The target was a DUF1652 domain-containing protein from Pseudomonas: MISDLEIKHVLETAFLPDRCACSLDPYGSITVQIYDQRSGKLLLTVAGISRVEVASSRSIANLVGQIREEIRLREIVDVRNSGARQK

The starting binder was a nanobody (VHH), numbered sequentially along its chain: QVQLVESGGGLVQAGGSLRLSCAASGRNSYAAGMGWFRQAPGKEREIVGAIVSIGDRRYYADSVRGRVTISRDYAQNTVYLQMNSLKPEDTAVYYCAAMLEVLLSDYYSESDFDYWGQGTQVTVSS

Here is the predicted structure of the unmutated complex.
């Protein structure tokens, strides 16, 4: 039902204003890379996404939410480590 | 640069339990996934299990399924391996490993992990 072009579009728009580069192999796995909008730095790469993970709007929404939470957790750990260093 | 330090190894009787810990430290020490591997004398190193933070996904090797539990404390940046119903064949050096970038998979191998601990000895006596 959902085409590769639609999957790519939905994933790449889901993280705005941060940029998402989505790579799909027609019979392989999906890779997304999330770049910070301000710095352009790579925040996260998620490889090995199966087509089951993106089979529906609900599954895509669940995956996007999980990726956003991972980015948030990484930022929290970085802030705590940077705070300790600032002394 | 991520440093992993295992602890909790030791000598335990068959049928007993043991909890291993792996603390991650260093700059950018948050790992997207953590795994436990083991190597018995004269054998290939094998995966015990892994946990991936996205979706709180867990994998366990068939040889230990039902007997081990992996958990993670994000606040302490620590992963645990609870091992129950231990058998002499569980005797091995246990290694903690971390992947910095997320890989979603039905199985994992050594090449999927970027950082490794020094290992902790677990000995199960009969």
């Amino acid at each position: 039902m959902i085409s590769d072009l639609e999957i790519k579009h939905v994933l790449e728009t889901a993280f705005l204003p941060d940029r998402c580069a989505c790579s799909l192999d027609p019979y392989g796995s999906i890779t997304v890379q999330i770049y910070d909008q301000r710095s352009g730095k790579l925040l996260l790469t998620v490889a090995g996404i199966s087509r089951v993970e993106v089979a529906s709007s609900r599954s895509i929404a669940n995956l996007v939410g999980q990726i956003r939470e991972e980015i948030r957790l990484r930022e929290i750990v970085d802030v705590r480590n940077s705070g300790a260093r600032q002394k | 640069q991520v440093q992993l330090v295992e602890s909790g190894g030791g000598l335990v009787q068959a049928g007993g339990s043991l909890r291993l810990s792996c603390a991650a430290s260093g700059r950018n020490s948050y790992a997207a996934g953590m795994g436990w591997f083991r190597q018995a004398p004269g054998k290939e190193r094998e995966i015990v299990g892994a946990i991936v933070s996205i979706g709180d996904r867990r994998y366990y090797a068939d040889s230990v399924r039902g007997r081990v539990t992996i958990s993670r404390d994000y606040a302490q940046n620590t992963v645990y391996l609870q091992m129950n119903s231990l058998k002499p064949e569980d005797t091995a050096v246990y290694y903690c490993a971390a992947m910095l970038e997320v890989l979603l998979s039905d199985y994992y191998s050594e090449s999927d992990f970027d950082y490794w601990g020094q290992g902790t000895q677990v000995t199960v006596s009969s």

The site comprised a target strand (L44 to A47), the loop after it (G48, I49), and a helical surface including E53, Q66, E70 and V77. In the binder's CDR3, V102 and L104 made backbone hydrogen bonds to the strand and packed against target V46. In CDR2, I54 lay between strand and helix, and R57 formed a salt bridge with target E53, while Y30 of CDR1 lay along the helix. All complexes described here were modeled, and the binding outcomes are predictions from those models, not measurements. Each variant was made from the best design so far, called the template, and compared with it.

The first variant combined A32H, I54R, V102L and L103T, and its predicted binding was much weaker. Binder I54 had packed against target V46, Q66 and E70, and a long, charged arginine may fit poorly in that partly nonpolar space. The variant could not be placed reliably on the target, so its new contacts are unknown.

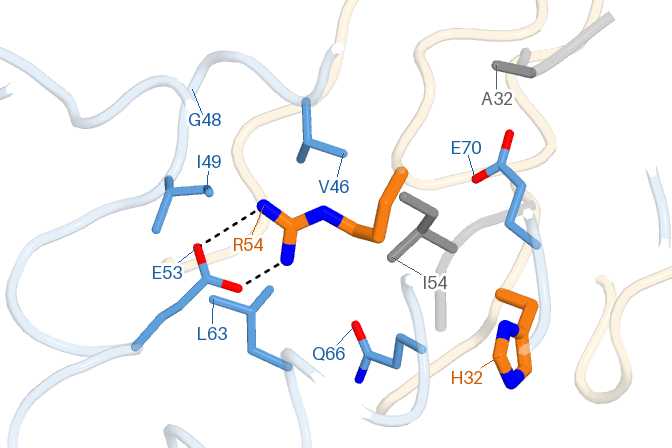
I54R and A32H near target V46, Q66 and E70, with old side chains in gray, new ones in orange and target residues in blue. The close-ups each come from a single predicted structure, whose polar contacts are dashed; the discussion ignores those that don't recur across predictions.

N28G with L100F was predicted to be about neutral and was not kept. Binder position 28 only grazed the target before and after. Position 100 retained its hydrogen bond to target R74, which runs through the backbone and so need not depend on the side chain.

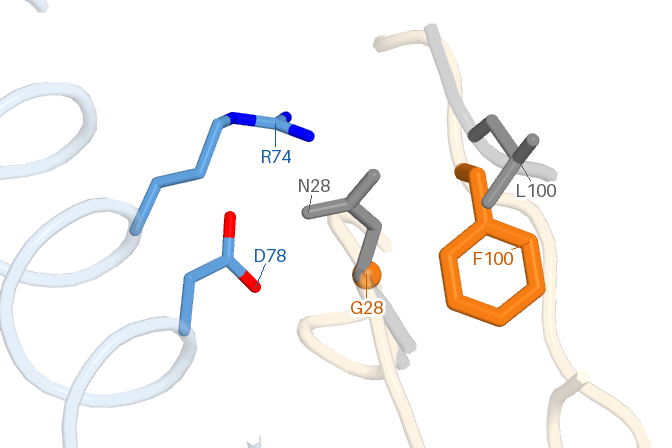
L100F and N28G beside target R74 and D78.

I54N with E101T greatly reduced predicted binding, and no reliable complex emerged. Asparagine put a polar amide where isoleucine had touched target V46, while threonine may be too short to reproduce the hydrogen bond from binder E101 to the backbone of target T45.

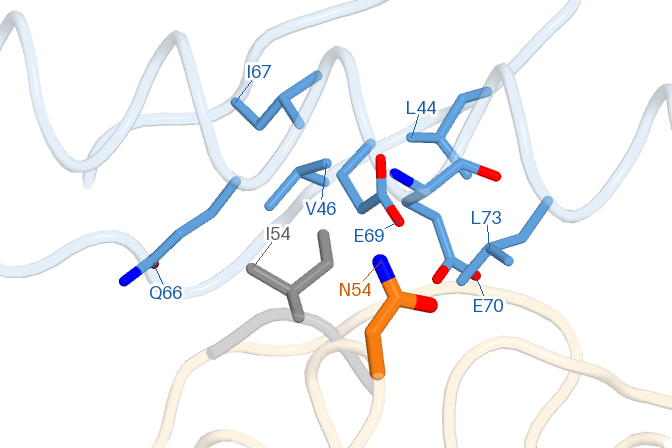
I54N, overlaid on the template's pose, near target V46, Q66 and E70.

For I54K with E101L, predicted affinity was far lower. Lysine brought charge into the packing at binder position 54, and a leucine side chain cannot hydrogen bond to target T45. Either could explain the lack of a well-defined binding mode.

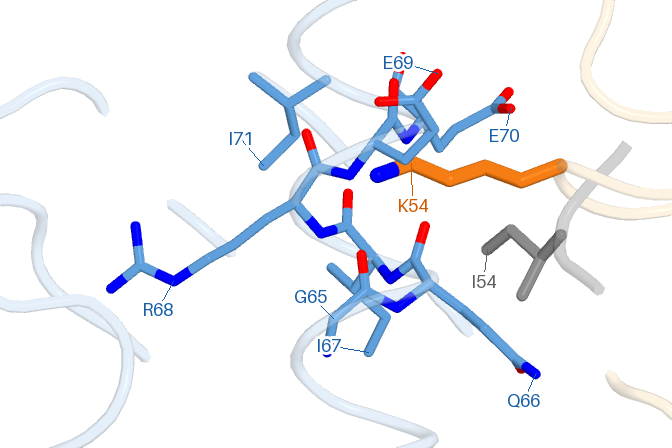
I54K, overlaid on the template's pose, beside target Q66, I67 and E70.

Pairing I54K with L103W had a strongly negative predicted effect and left the binder's placement uncertain. Binder L103 had rested on target A47, where tryptophan adds considerable bulk. Every variant with a polar or charged residue at 54 had now fared badly, suggesting a need for a hydrophobic side chain, though none had changed that position alone.

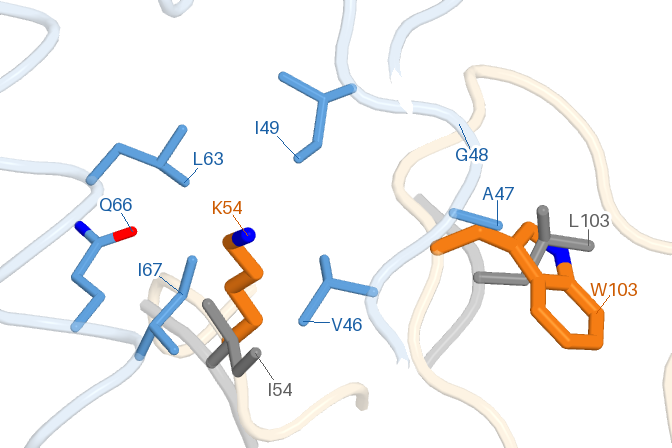
I54K and L103W, overlaid on the template's pose, near target V46, A47 and Q66.

With R57K and V102L, predicted binding was weaker. Binder L102 preserved the backbone bonds to target T45 and A47 and the packing against V46. K57, however, lost both the salt bridge to target E53 and the hydrogen bond to Q66. Positive charge alone seemed insufficient, perhaps because arginine's broad guanidinium group can reach two partners at once.

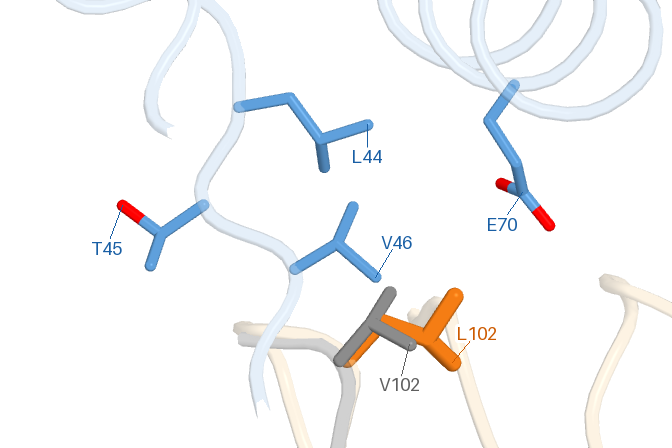
V102L beside target L44, T45 and V46.

The combination of S29D, S53P, G55I and V102G was predicted to be highly deleterious. Proline removed the hydroxyl at binder position 53, which had hydrogen bonded to target E70, and glycine removed the side chain lying on target V46. Both could also alter loop shape, but there was no dependable model of the complex to show it.

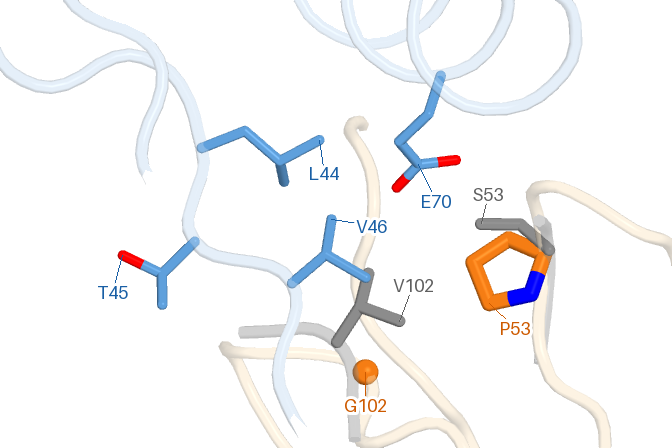
V102G and S53P, overlaid on the template's pose, near target V46 and E70.

Y30N with G55A improved predicted binding, and this variant became the template. Binder Y30 had hydrogen bonded to target E70 and packed against E70, L73, R74 and V77. The smaller N30 touched target V77 and hydrogen bonded to D78, while A55 packed against target Q66, which glycine had only brushed. Binder S53 gained packing on target E70, but I54 lost its contact with V46, and the backbone bonds to target R74 and T45 disappeared. These mixed changes do not clearly explain the gain.

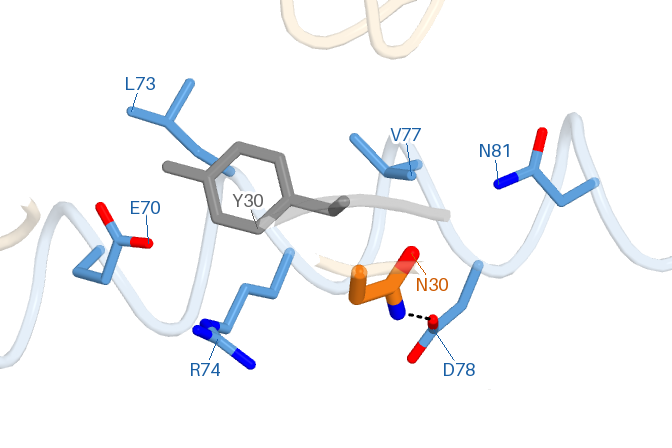
Y30N beside target E70, R74, V77 and D78.

A variant carrying S53N, A55G, V102I and D106S had higher predicted affinity and replaced the template. Binder I102 kept valine's contacts with target V46 and A47 and also reached L44, so wider hydrophobic coverage of the strand is a plausible contributor. N53 engaged target E70 as serine had, the restored G55 gave up the packing on target Q66, and position 106 made no lasting contact in either form. Binder N30 lost its bond to target D78, and L104 its packing on target G48.

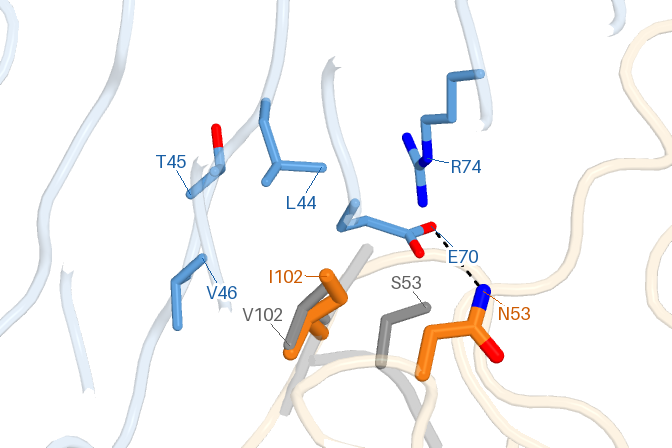
V102I and S53N near target L44, V46 and E70.

Predicted binding was much weaker after R57L and L104F, with no trustworthy placement of the binder. Leucine cannot make arginine's polar bonds to target E53 and Q66. The rigid ring of phenylalanine may also fit poorly where binder L104 had nestled against target V46 and I49.

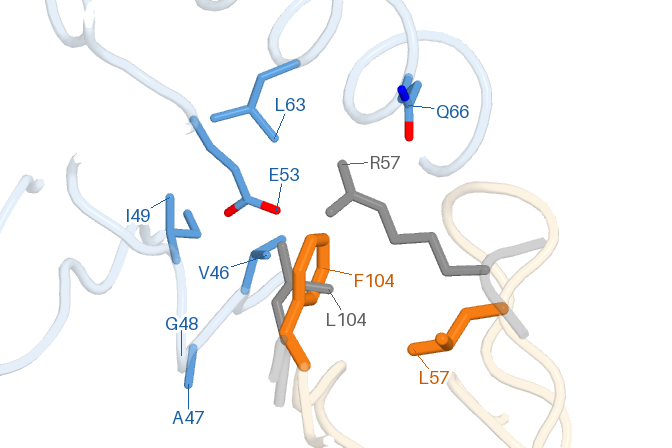
L104F and R57L near target V46, I49, E53 and Q66.

Together, N30Y, N53S, I102L and L104N had a large negative predicted effect. The first two restored starting residues, and leucine at 102 had earlier preserved the strand contacts. That casts suspicion on polar N104, replacing a leucine that faced nonpolar target V46 and I49, although the model was too uncertain to confirm it.

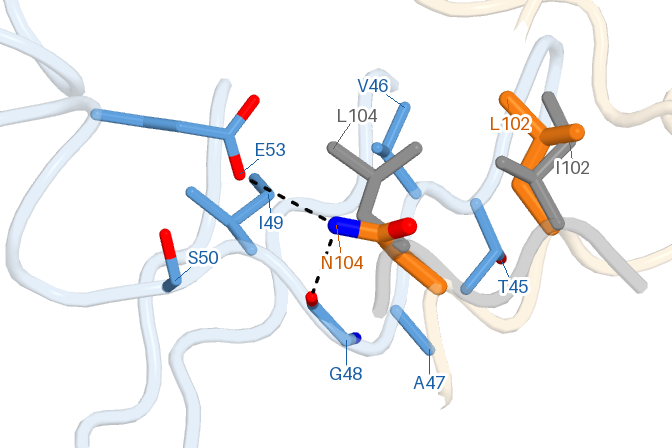
L104N and I102L beside target V46, A47 and I49.

G55N, R57N, E101N and L104W sharply lowered predicted affinity, and no clear binding mode was found. Binder G55 and E101 had only light contacts in the template. The likelier causes were shortening R57, which had reached target E53 and Q66, and crowding target V46 and I49 with tryptophan.

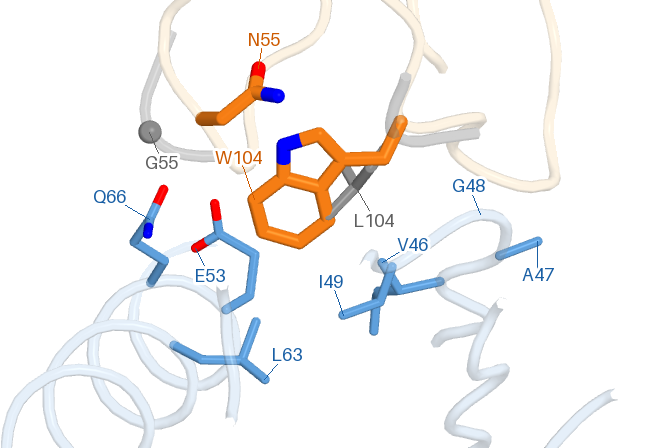
L104W and G55N near target V46, I49 and Q66.

L103F with L104P was predicted to be strongly deleterious. Binder L104 had paired with target A47 through its backbone. Proline lacks an amide hydrogen and restricts backbone geometry, so it may have disrupted this pairing, though no reliable complex was obtained.

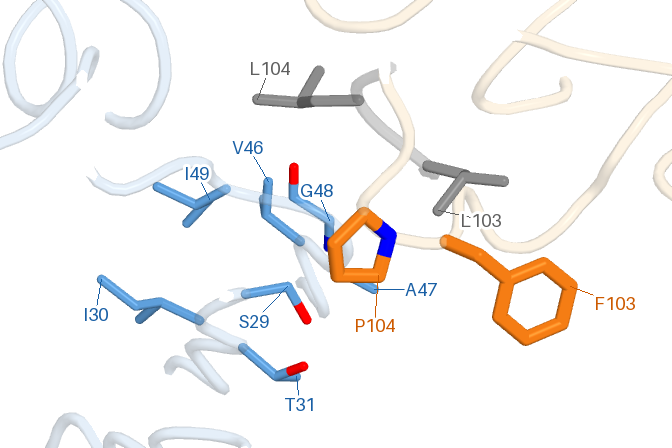
L104P and L103F, overlaid on the template's pose, beside target V46, A47 and I49.

With N53R and G55T, predicted binding was greatly reduced and the binder's position was unresolved. Binder N53 had hydrogen bonded to target E70. Arginine would complement that charge, but its length, or a branched threonine in place of flexible glycine, may have been more than CDR2 could accommodate against the helix.

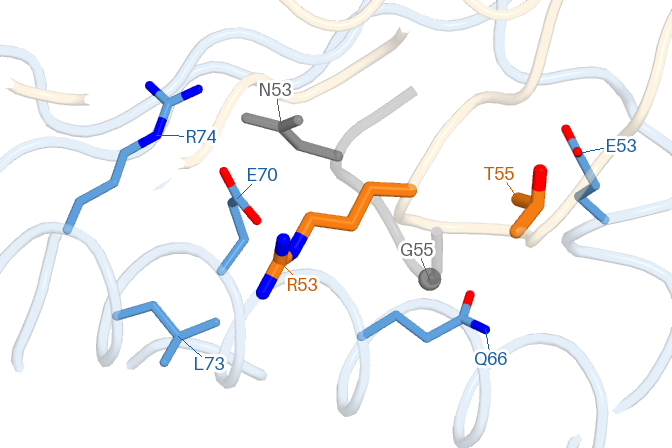
N53R and G55T near target Q66 and E70.

N30I with I54L was predicted to be beneficial, and both mutations entered the template. Binder N30 had by now only skimmed target R74 and D78, whereas I30 packed against the nonpolar V77. Leucine kept position 54 hydrophobic while shifting its packing from target I67 and E70 to Q66 and I67, and binder E101 gained packing on target T45. A better hydrophobic fit along the helix is a reasonable explanation, but neither mutation was tested alone.

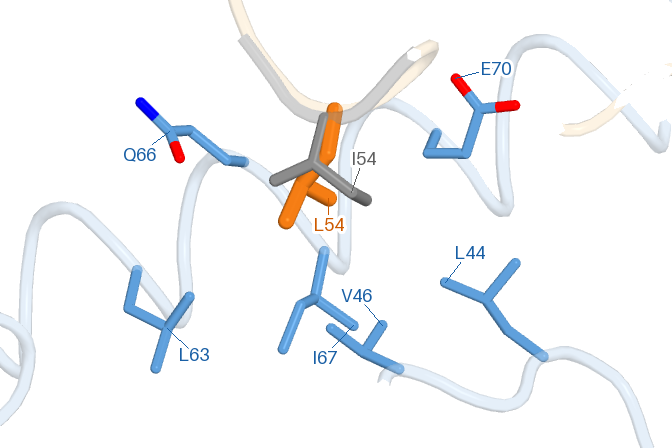
I54L among target V46, Q66, I67 and E70.

Predicted affinity was far lower for I30N, N53I, R57N and L103F, and the complex could not be modeled with confidence. The mutations removed the isoleucine lying on target V77 and the arginine bridging target E53 and Q66, either of which might account for the drop.

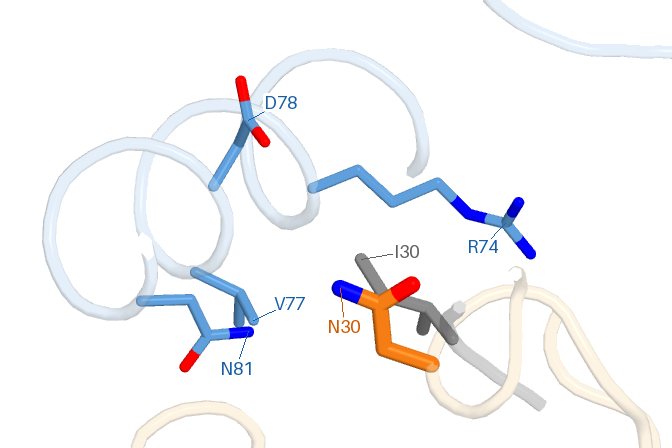
I30N near target R74, V77 and D78.

I30E with I102L reduced predicted binding. Charged E30 made no stable contact where isoleucine had met target V77. L102 held on to target V46 and A47 but no longer reached L44, suggesting that side-chain branching matters here. Binder framework residue Y74 also lost its hydrogen bond to target E70 and its packing on V77, and binder E101 stopped packing against target T45.

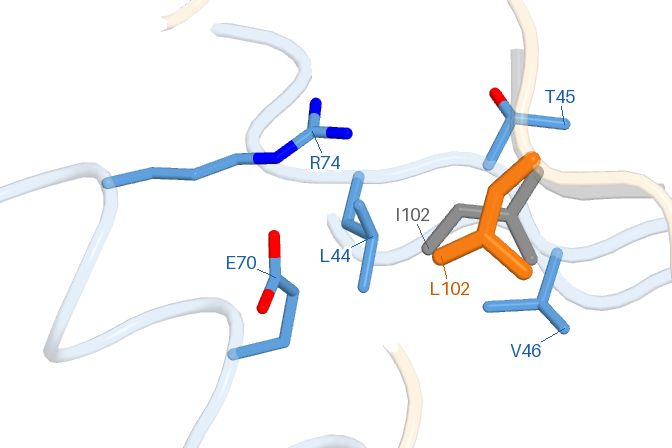
I102L beside target L44, T45 and V46.

L103F with L104D made predicted binding much weaker. Binder F103 kept the contact with target A47 and added G48. D104 retained the backbone bond to target A47 but lost leucine's packing on V46, G48 and I49, and brought a negative charge close to target E53. Lost packing and repulsion make aspartate the more likely cause.

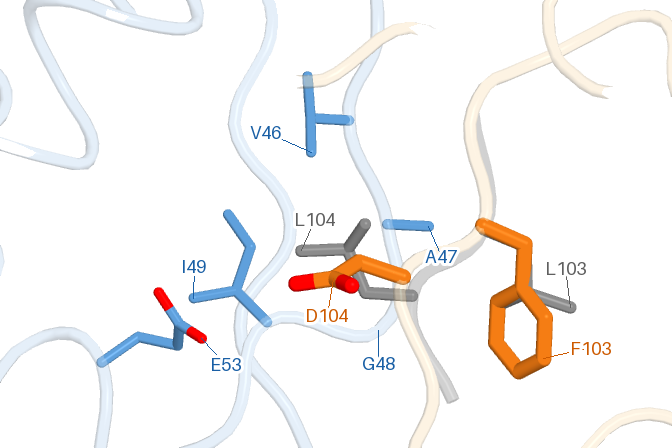
L104D and L103F near target V46, A47, G48, I49 and E53.

The best design carried Y30I, S53N, I54L, V102I and D106S, and its predicted binding was much stronger than that of the starting nanobody: QVQLVESGGGLVQAGGSLRLSCAASGRNSIAAGMGWFRQAPGKEREIVGAIVNLGDRRYYADSVRGRVTISRDYAQNTVYLQMNSLKPEDTAVYYCAAMLEILLSSYYSESDFDYWGQGTQVTVSS

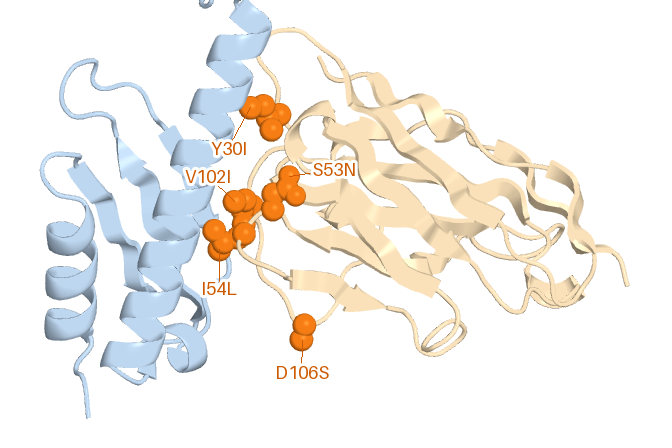
The final complex, with the target in pale blue, the binder in pale orange and side chains that differ from the start as orange spheres.

Overall, the predictions favored a binder that pairs its CDR3 backbone with target A47 and covers the surrounding surface with aliphatic side chains: I102 on target L44 and V46, L103 on A47, and L104 on V46, G48 and I49. On the helical surface they favored isoleucine at 30 against target V77, leucine at 54 against target Q66 and I67, and arginine at 57 to engage target E53 and Q66. Binder Y74, which was never mutated, added a hydrogen bond to target E70 and packing on E70, L73 and V77.

The predictions disfavored variants with polar or charged residues at binder position 54, leucine or glycine at 102, or any tested replacement of R57, even lysine. They also disfavored polar, acidic, aromatic or proline residues at 104. Because mutations always came in groups, these preferences are inferred from recurring patterns and modeled contacts.